# Side-chain swaps in an antibody Fv directed at an acyl carrier protein

The target was an acyl carrier protein from Actinomycetes: MSENPVVRDVDTVNESEVFDGIVSMLAEMLAEFDVDPSEIGRDTEFHDDLEMESIDLVALSGLLRERWGDQVNFAQFIAGMELEQIMHVTVGQLVRFVVDSVNNPSPGGEDQP

Starting Fv (each chain numbered sequentially; H: and L: mark its heavy and light chains, and target residues have no prefix): VH: EVQLVQSGAEVKKPGASVKVSCKASGYTFTLSTTYWVRQAPGQGLEWIGEIDPFDGYTNFNEKFKSRATLTVDTSTSTAYLELSSLRSEDTAVYYCARGKHFDYWGQGTLVTVSS VL: DIQMTQSPSSLSASVGDRVTITCKASQNISNSLAWFQQKPGKAPKGLIYSGTKLQSGVPSRFSGSGSGTDFTLTISSLQPEDFATYYCQQRRSGLITFGQGTKVEIK

This is the structural model for those sequences.
């Protein structure tokens, strides 16, 4: 058993790699639907553009934690939003949330409003 | 009703800066990205950049990146464009717009840069 | 950078004519294409987004078609209020570029 040392910063990510990872997750989740992964951008809305429902968001939240760790809590991310904001969440907003969660973990960041 | 009301016309000399305001009403300001577009007299539309008031994210046309600053004041639902090191070719009408489909636009702000 | 070229740069047509305006992207933009209308002295107004989807309140005589690199705006029966300049816009990868515009004049 070995840990993978990093050249510079331990356990950090950038927006580009997180975006690509999330697009890959969405492509796999939506493979049976008529959704072209190349059309997914940072302004893509999960609800209106990808037609994702609550069960899809639960699945996505699991993939995020599996890939980037338990500090990435999608449920906490949307719990701080008004209902109208939840309906307009974009891929770009999620990417930035994941980057922040991985790069700036906080002991108090997992509570809910 | 959704409205975007911009500040008044400006006359500037080359090398100066200008700050254009865009006050939003009729929608929850943090739900929609604010876009900035300009149009030189008799010319087409040119995208400058965008700011997401939710988290402060900005993205710029490379042409303007070194001279443009986008900010928001969520307490007044107001977006700002500041363009520095003005040149005569920056003479244009500057528009703000909201939402990824550009569904609402401000009335425009004429900025004239002349010696 | 993705360049957008509109054709024609201007046209004259009569009320009731079918008008088509084309927009060509320098590379594949999938369906990340919008159409705007601008009347003199006014801000632009959105017509079509995602290549084919009609904005709310836009008359059904307007339609968009195409994908990839070649896109068309069609006005099925030109009305007096439709003479304006029309712009296409791409937003692939979050960068936004407008076409140079097509001026539609009514005879």
């Amino acid at each position: 058993m070995s840990e993978n040392p990093v050249v510079r910063d331990v356990d950090t990510v950038n927006e580009s790699e997180v975006f690509d990872g999330i697009v890959s997750m969405l492509a796999e989740m939506l493979a049976e639907f008529d959704v072209d992964p190349s059309e997914i951008g940072r302004d893509t809305e999960f609800h209106d553009d990808l037609e994702m429902e609550s069960i899809d968001l639960v699945a996505l939240s699991g993939l995020l934690r599996e890939r980037w760790g338990d500090q990435v809590n999608f449920a906490q991310f949307i719990a701080g939003m008004e209902l109208e904001q939840i309906m307009h969440v974009t891929v770009g907003q999620l990417v930035r949330f994941v980057v922040d969660s991985v790069n700036n973990p906080s002991p108090g960041g997992e509570d809910q409003p | 009703e959704v409205q975007l009301v911009q500040s008044g016309a400006e006359v500037k000399k080359p090398g100066a800066s200008v700050k254009v305001s865009c006050k939003a009403s009729g929608y929850t300001f943090t739900l929609s990205t604010t876009y900035w577009v300009r149009q030189a007299p008799g010319q087409g539309l040119e995208w400058i950049g965008e700011i997401d008031p939710f988290d402060g994210y900005t993205n710029f046309n490379e042409k303007f990146k070194s001279r443009a600053t986008l900010t928001v004041d969520t307490s007044t639902s107001t977006a700002y464009l500041e363009l520095s090191s003005l040149r005569s070719e920056d003479t244009a009408v500057y528009y703000c717009a909201r939402g990824k489909h550009f569904d609402y636009w401000g009335q425009g702000t004429l900025v004239t840069v002349s010696s | 950078d993705i360049q957008m070229t509109q054709s024609p740069s201007s046209l004259s047509a009569s009320v009731g004519d079918r008008v088509t305006i084309t927009c060509k992207a320098s590379q594949n933009i999938s369906n990340s294409l919008a159409w705007f209308q601008q009347k003199p002295g006014k801000a632009p107004k959105g017509l079509i987004y995602s290549g084919t989807k009609l904005q709310s309140g836009v008359p059904s005589r307007f339609s968009g078609s195409g994908s990839g690199t070649d896109f068309t705006l069609t006005i099925s029966s030109l009305q007096p209020e439709d003479f304006a300049t029309y712009y296409c816009q791409q937003r692939r990868s979050g960068l936004i570029t407008f076409g140079q515009g097509t001026k539609v004049e009514i005879k």

Every structure and binding effect described here was predicted by computation, not measured.

## The heavy-chain loops

In trial 1, the H:D52E variant showed greatly reduced predicted binding. In CDR-H2, H:Asp52 had formed a hydrogen bond to Gln93 and a salt bridge with Arg96, whereas the variant could not be placed reliably on the target. Glutamate keeps the charge but adds a methylene group, suggesting that reach mattered as well as charge.

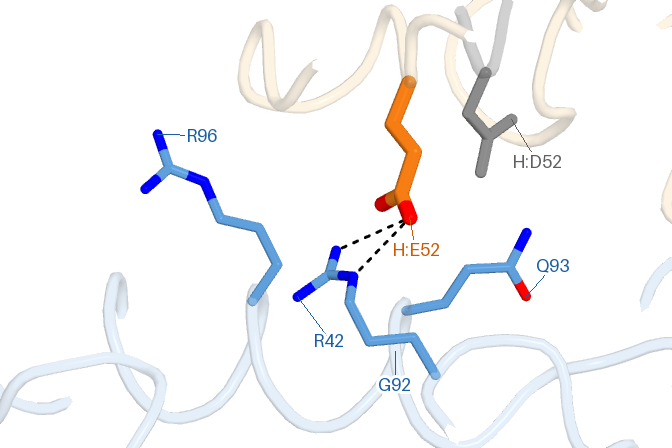
H:D52E near Gln93 and Arg96, with the old side chain in gray, the new one in orange and target residues in blue. Here and below, any dashes link polar atoms that lie close in one sampled model; the description keeps to bonds found in a majority of the models.

Given H:K100R, the trial 2 variant was expected to fall far short of the starting design in binding. In CDR-H3, H:Lys100 had rested against Asp43, hydrogen-bonded to its backbone and formed salt bridges with Glu45 and Asp49. Arginine retained the positive charge suited to this acidic patch, but no dependable complex emerged to explain the loss.

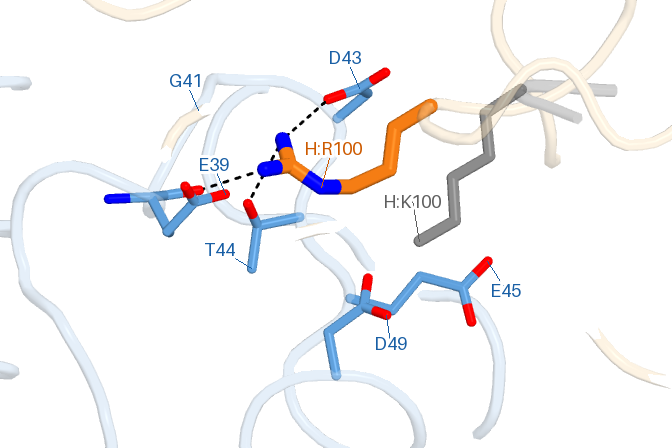
H:K100R beside target residues Asp43, Glu45 and Asp49.

With H:T33F, in trial 3, the binder was predicted to grip the target far worse. H:Thr33, in CDR-H1, had made no lasting contact. The position of the variant on the target was uncertain, leaving the effect of the larger, aromatic side chain unexplained.

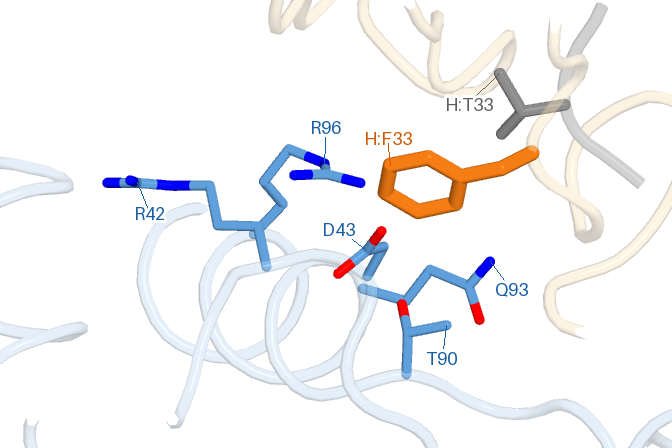
H:T33F with target residues Arg42, Asp43 and Arg96.

In trial 4, the H:F54W variant showed much weaker computed binding. The H:Phe54 ring in CDR-H2 had lain against Met81 and Gln93, with methionine offering a suitable nonpolar partner. No trustworthy arrangement was found for tryptophan in this design, and the starting sequence was kept.

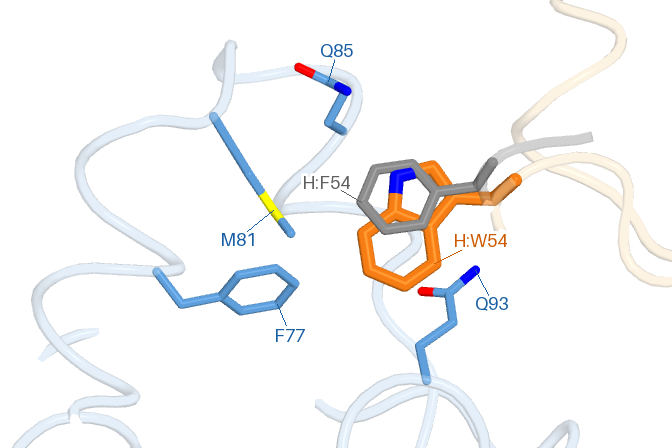
H:F54W among target residues Phe77, Met81, Gln85 and Gln93.

## The surfaces around Gln85 and Asp43

Given H:L31T, the trial 5 variant was expected to surpass the starting design in binding. H:Leu31, in CDR-H1, had packed against Glu84 and Gln85 on a target helix. Threonine kept both contacts and added His88, although L:Asn31 lost its hydrogen bond to Glu39. A compact, branched, partly polar side chain may have suited this polar surface better. The variant became the best design so far.

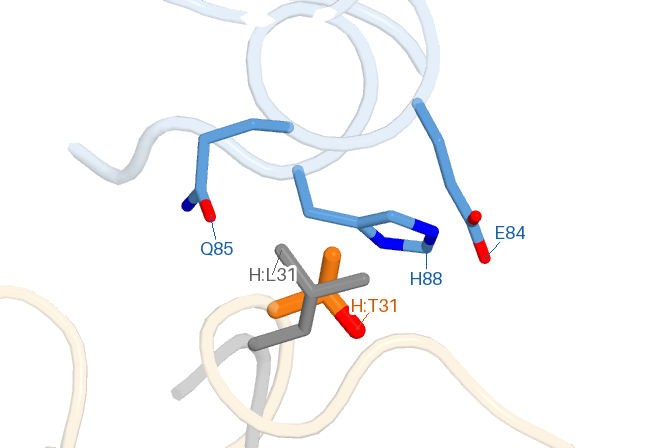
H:L31T beside target residues Glu84, Gln85 and His88.

With H:F54W + H:K100R, in trial 6, the modelled grip was worse than that of the best design so far. Tryptophan still met Met81, Gln85 and Gln93 but lacked the contact that H:Phe54 had by then made with Phe77. Arginine moved the salt bridge at H:100 from Asp49 to Asp43, and the hydrogen bond from the backbone of Asp43 to that of Glu39. Either rearrangement could have contributed.

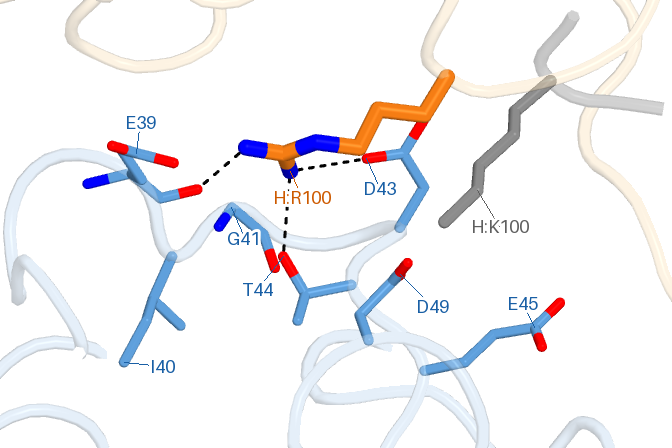
H:K100R with target residues Glu39, Asp43 and Asp49.

In trial 7, the H:T31L + L:N31L variant showed reduced predicted binding. H:Leu31 touched the same three residues as threonine, but neighboring H:Thr30 lost a hydrogen bond to Gln85. In CDR-L1, L:Leu31 leaned on Glu39, which asparagine had only grazed, and L:Arg92 gained packing against Ser38. The added packing apparently did not compensate, consistent with the earlier preference for H:Thr31.

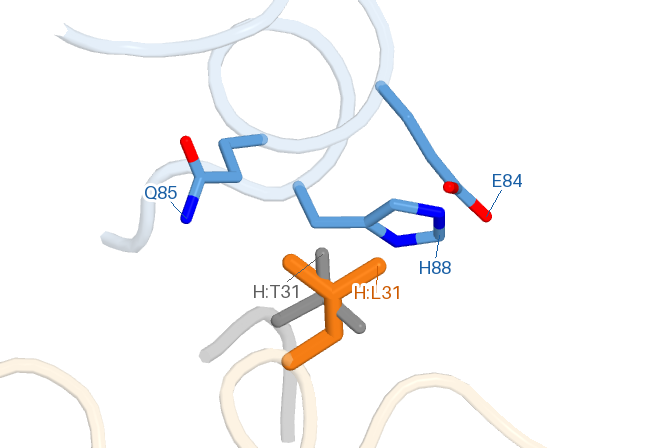
H:T31L beside target residues Glu84, Gln85 and His88.

Given H:T33F, now alongside H:Thr31, the trial 8 variant was expected to bind far less well than the best design so far. Unlike threonine, the ring reached Asp43, and the binder shifted. Hydrogen bonds formed from H:Tyr35 to Asp43 and from L:Arg92 to Ser38, and H:Lys100 settled against Asp49. However, H:Lys100 lost its bond to the Asp43 backbone and H:Phe54 left Phe77. Accommodating the ring may have cost more than it returned in this setting.

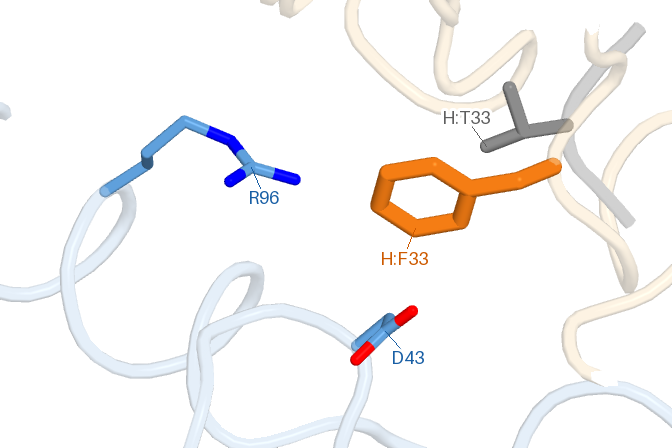
H:T33F with target residues Asp43 and Arg96.

With H:T30E + H:E50P + H:K100R + L:R91S, in trial 9, the binder was predicted to hold the target far more weakly. H:Glu30 lost the hydrogen bonds that threonine had made to Gln85, and L:Ser91, in CDR-L3, lost the salt bridge to Asp43. Neither residue at H:50 made a persistent contact. The binder moved, with H:Arg100 pairing with Glu45, Asp48 and Asp49, H:Tyr35 bonding to Asp43, and H:Thr28 replacing H:Thr31 against Glu84. The extra salt bridges seemingly did not offset the losses, though no single swap could be blamed.

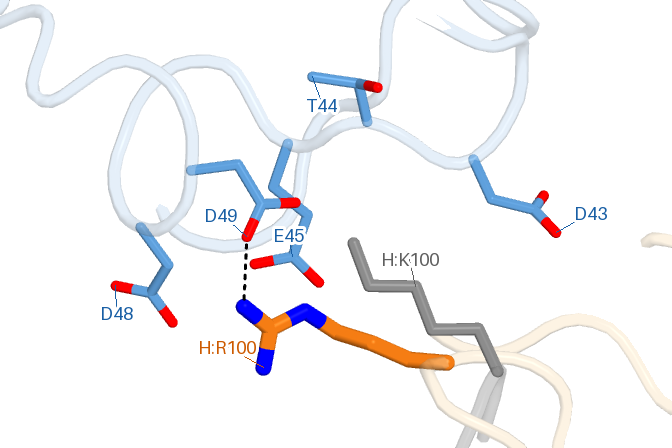
H:K100R near target residues Glu45, Asp48 and Asp49.

In trial 10, the H:T30L + H:T31N variant showed sharply reduced computed binding. H:Leu30 gave up both hydrogen bonds to Gln85, and H:Asn31 retained His88 but not Glu84 or Gln85. Leucine has no hydroxyl and asparagine lacks the branched shape of threonine, so together they probably loosened CDR-H1 from the helix.

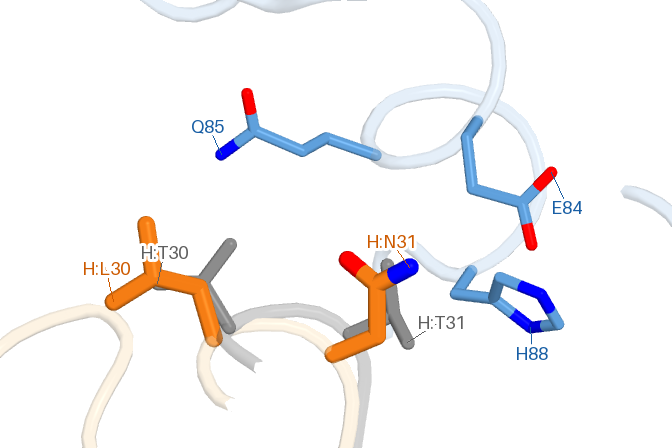
H:T30L + H:T31N beside target residues Glu84, Gln85 and His88.

## The loops around Asp43 and Arg96

Given H:T33F + H:K100R + L:N31K + L:R92I, the trial 11 variant was expected to bind better than the best design so far. H:Phe33 gained packing against Asp43. H:Arg100 exchanged the lysine's bonds to Asp49 and the Asp43 backbone for a salt bridge with Asp43 and hydrogen bonds to Thr44 and the Glu39 backbone. L:Lys31 turned a marginal contact with Glu39 into packing and a bond from its own backbone, while L:Ile92 rested against Ser38 instead of bonding to its backbone.

Elsewhere, H:Tyr35 bonded to Asp43 and L:Ser30 to Asp36, although H:Glu50 came close to the like-charged Asp43. Both heavy-chain swaps had been harmful alone, suggesting that their value depended on their companions. All four were carried forward.

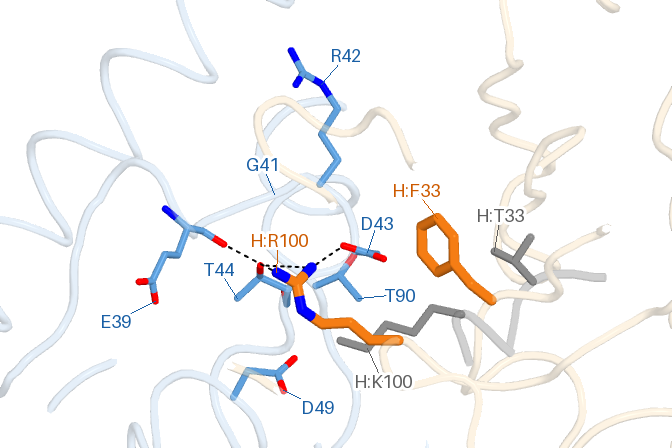
H:T33F + H:K100R around target residues Glu39, Asp43 and Thr44.

With H:D52L, in trial 12, the predicted grip was far worse. Leucine could supply neither the hydrogen bond to Gln93 nor the salt bridge with Arg96, and no reliable complex was obtained. Taken with the glutamate result, this suggested a need for both the charge and the short reach of aspartate.

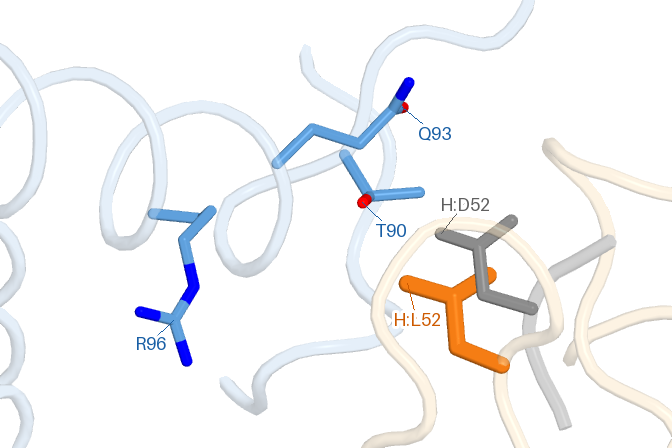
H:D52L near target residues Thr90, Gln93 and Arg96.

In trial 13, the H:Y57L + H:R100H variant showed greatly reduced modelled binding. H:Tyr57, in CDR-H2, had lain against Arg42 and Arg96, and H:Arg100 had engaged Glu39, Asp43 and Thr44. The new contacts could not be assigned with confidence. Leucine offers arginines no aromatic face, and histidine is shorter than arginine and mostly neutral, so either swap could have been costly.

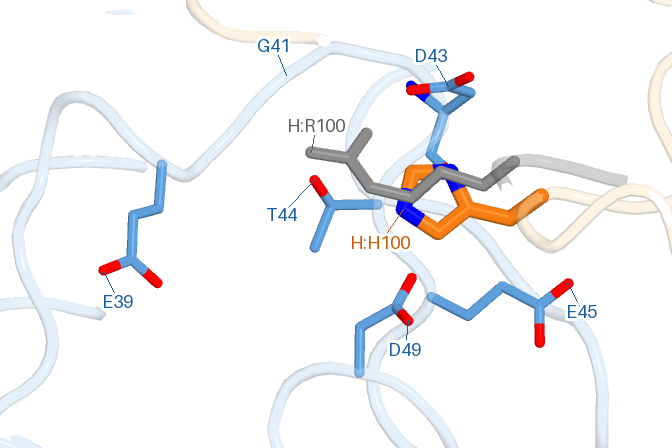
H:R100H with target residues Glu39, Asp43 and Thr44.

Given H:T30V + H:Y35S, the trial 14 variant was expected to fall far behind the best design so far. H:Val30 packed against Gln85, which threonine had only brushed in this design, while H:Ser35 lost the tyrosine's hydrogen bond to Asp43. The serine hydroxyl was probably too distant to substitute, although the two swaps were not separated.

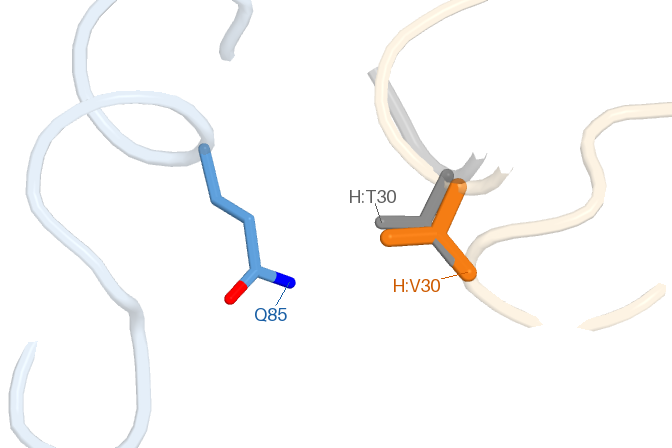
H:T30V beside target residue Gln85.

## The surfaces around Glu45 and Met81

With H:S32K + L:G51A, in trial 15, the binder was predicted to grip the target better. H:Ser32, in CDR-H1, had lacked a stable partner, whereas the longer, positively charged lysine formed a salt bridge with Glu45. Neither glycine nor alanine at L:51, in CDR-L2, engaged the target consistently. The salt bridge was a plausible explanation, but an indirect contribution from alanine could not be excluded. Both swaps were retained.

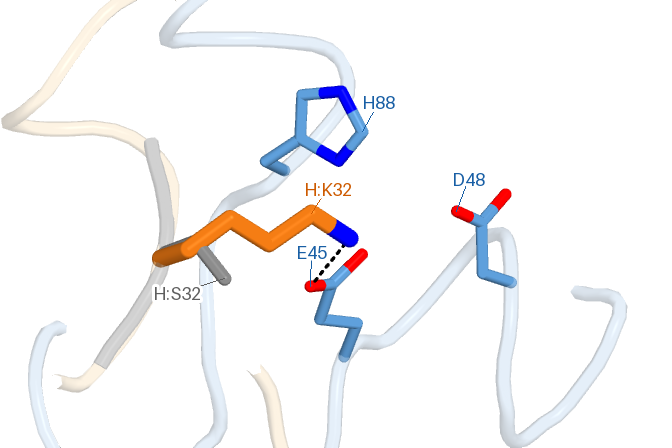
H:S32K near target residues Glu45, Asp48 and His88.

In trial 16, the H:T31S + H:D52Q + H:F54T + L:S32N variant showed much lower predicted binding. H:Ser31 kept only His88, while H:Gln52 and H:Thr54 scarcely reached Gln93, giving up the Arg96 salt bridge and the aromatic packing, respectively. H:Thr30 also lost its bonds to Gln85, and H:Tyr57 left Arg96. L:Asn32 gained a hydrogen bond to Ser38 and closer contact with Glu39, apparently too little to balance losses across two heavy-chain loops.

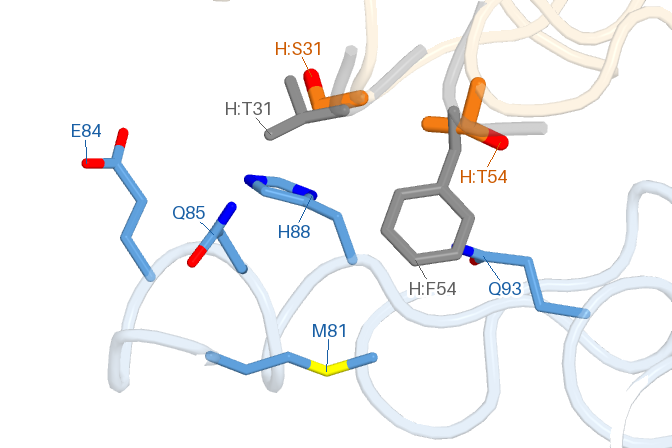
H:T31S + H:F54T with target residues Met81, Gln85, His88 and Gln93.

Given H:T31L + H:K32S + L:K31L + L:I92Y, the trial 17 variant was expected to fall far short of the best design so far. H:Leu31, L:Leu31 and L:Tyr92 preserved their predecessors' contacts, but H:Ser32 lost the Glu45 salt bridge. Gln85 also lost its bonds to H:Thr30 and its packing with H:Phe54. As in trial 7, leucine at H:31 coincided with lost bonding next door, suggesting an indirect cost.

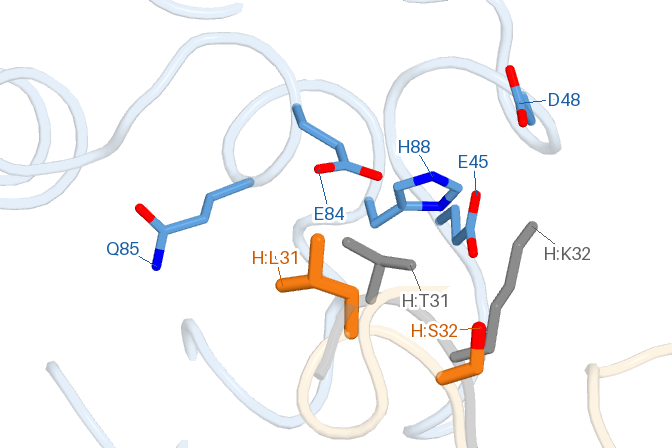
H:T31L + H:K32S near target residues Glu45, Glu84, Gln85 and His88.

With H:F54W + L:R91Q, in trial 18, the computed grip was about the same. Tryptophan matched the contacts of phenylalanine with Met81, Gln85 and Gln93, while neutral L:Gln91 gave up the salt bridge and only skimmed Asp43. Both swaps may have been tolerated here, or their effects may have cancelled. Neither was adopted.

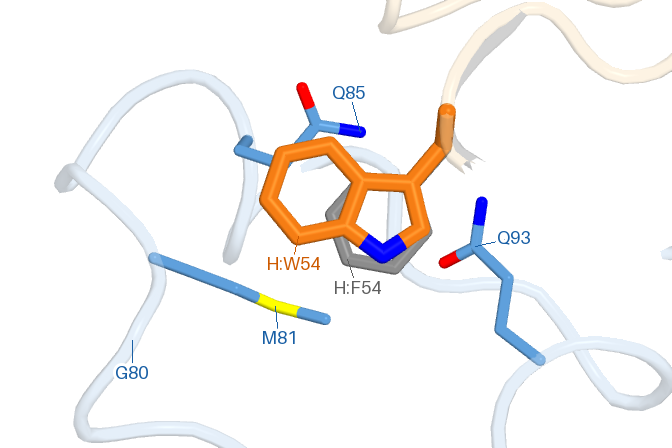
H:F54W among target residues Met81, Gln85 and Gln93.

## The whole interface

The best design overall came from trial 15 and was predicted to bind far better than the starting Fv, with a confidently modelled interface. It carried H:L31T + H:S32K + H:T33F + H:K100R + L:N31K + L:G51A + L:R92I.

Its sequence was: VH: EVQLVQSGAEVKKPGASVKVSCKASGYTFTTKFTYWVRQAPGQGLEWIGEIDPFDGYTNFNEKFKSRATLTVDTSTSTAYLELSSLRSEDTAVYYCARGRHFDYWGQGTLVTVSS VL: DIQMTQSPSSLSASVGDRVTITCKASQNISKSLAWFQQKPGKAPKGLIYSATKLQSGVPSRFSGSGSGTDFTLTISSLQPEDFATYYCQQRISGLITFGQGTKVEIK

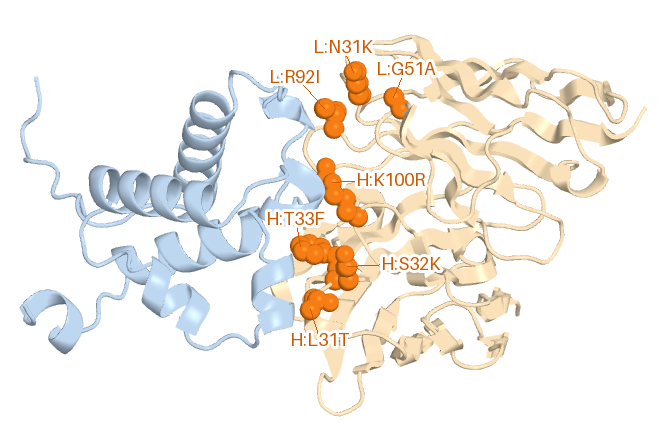
The final complex, with the target in pale blue, the binder in pale orange and side chains differing from the start as orange spheres.

Along the acidic stretch from Asp36 to Asp49, the predictions favored long, positively charged side chains and hydrogen-bond donors. H:Arg100, H:Tyr35 and L:Arg91 converged on Asp43, H:Lys32 paired with Glu45, H:His101 bonded to Asp49, and L:Ser30 bonded to Asp36 and Glu39. H:Phe33 and H:Arg100 were favored only when introduced together with L:Lys31 and L:Ile92, so these four were best regarded as a set.

Against Glu84, Gln85 and His88, the predictions favored threonines, with H:Thr30 supplying hydrogen bonds and H:Thr31 compact packing. Around Gln93 and Arg96, they favored the short acid H:Asp52, accompanied by H:Asp55 and by aromatic rings at H:54, facing Met81, and H:57, facing Arg42 and Arg96. They argued against lengthening or neutralizing H:Asp52, placing leucine at H:31, introducing H:Phe33 or H:Arg100 alone, and combinations that stripped away those aromatic rings or the hydrogen bonds to Gln85 and Asp43.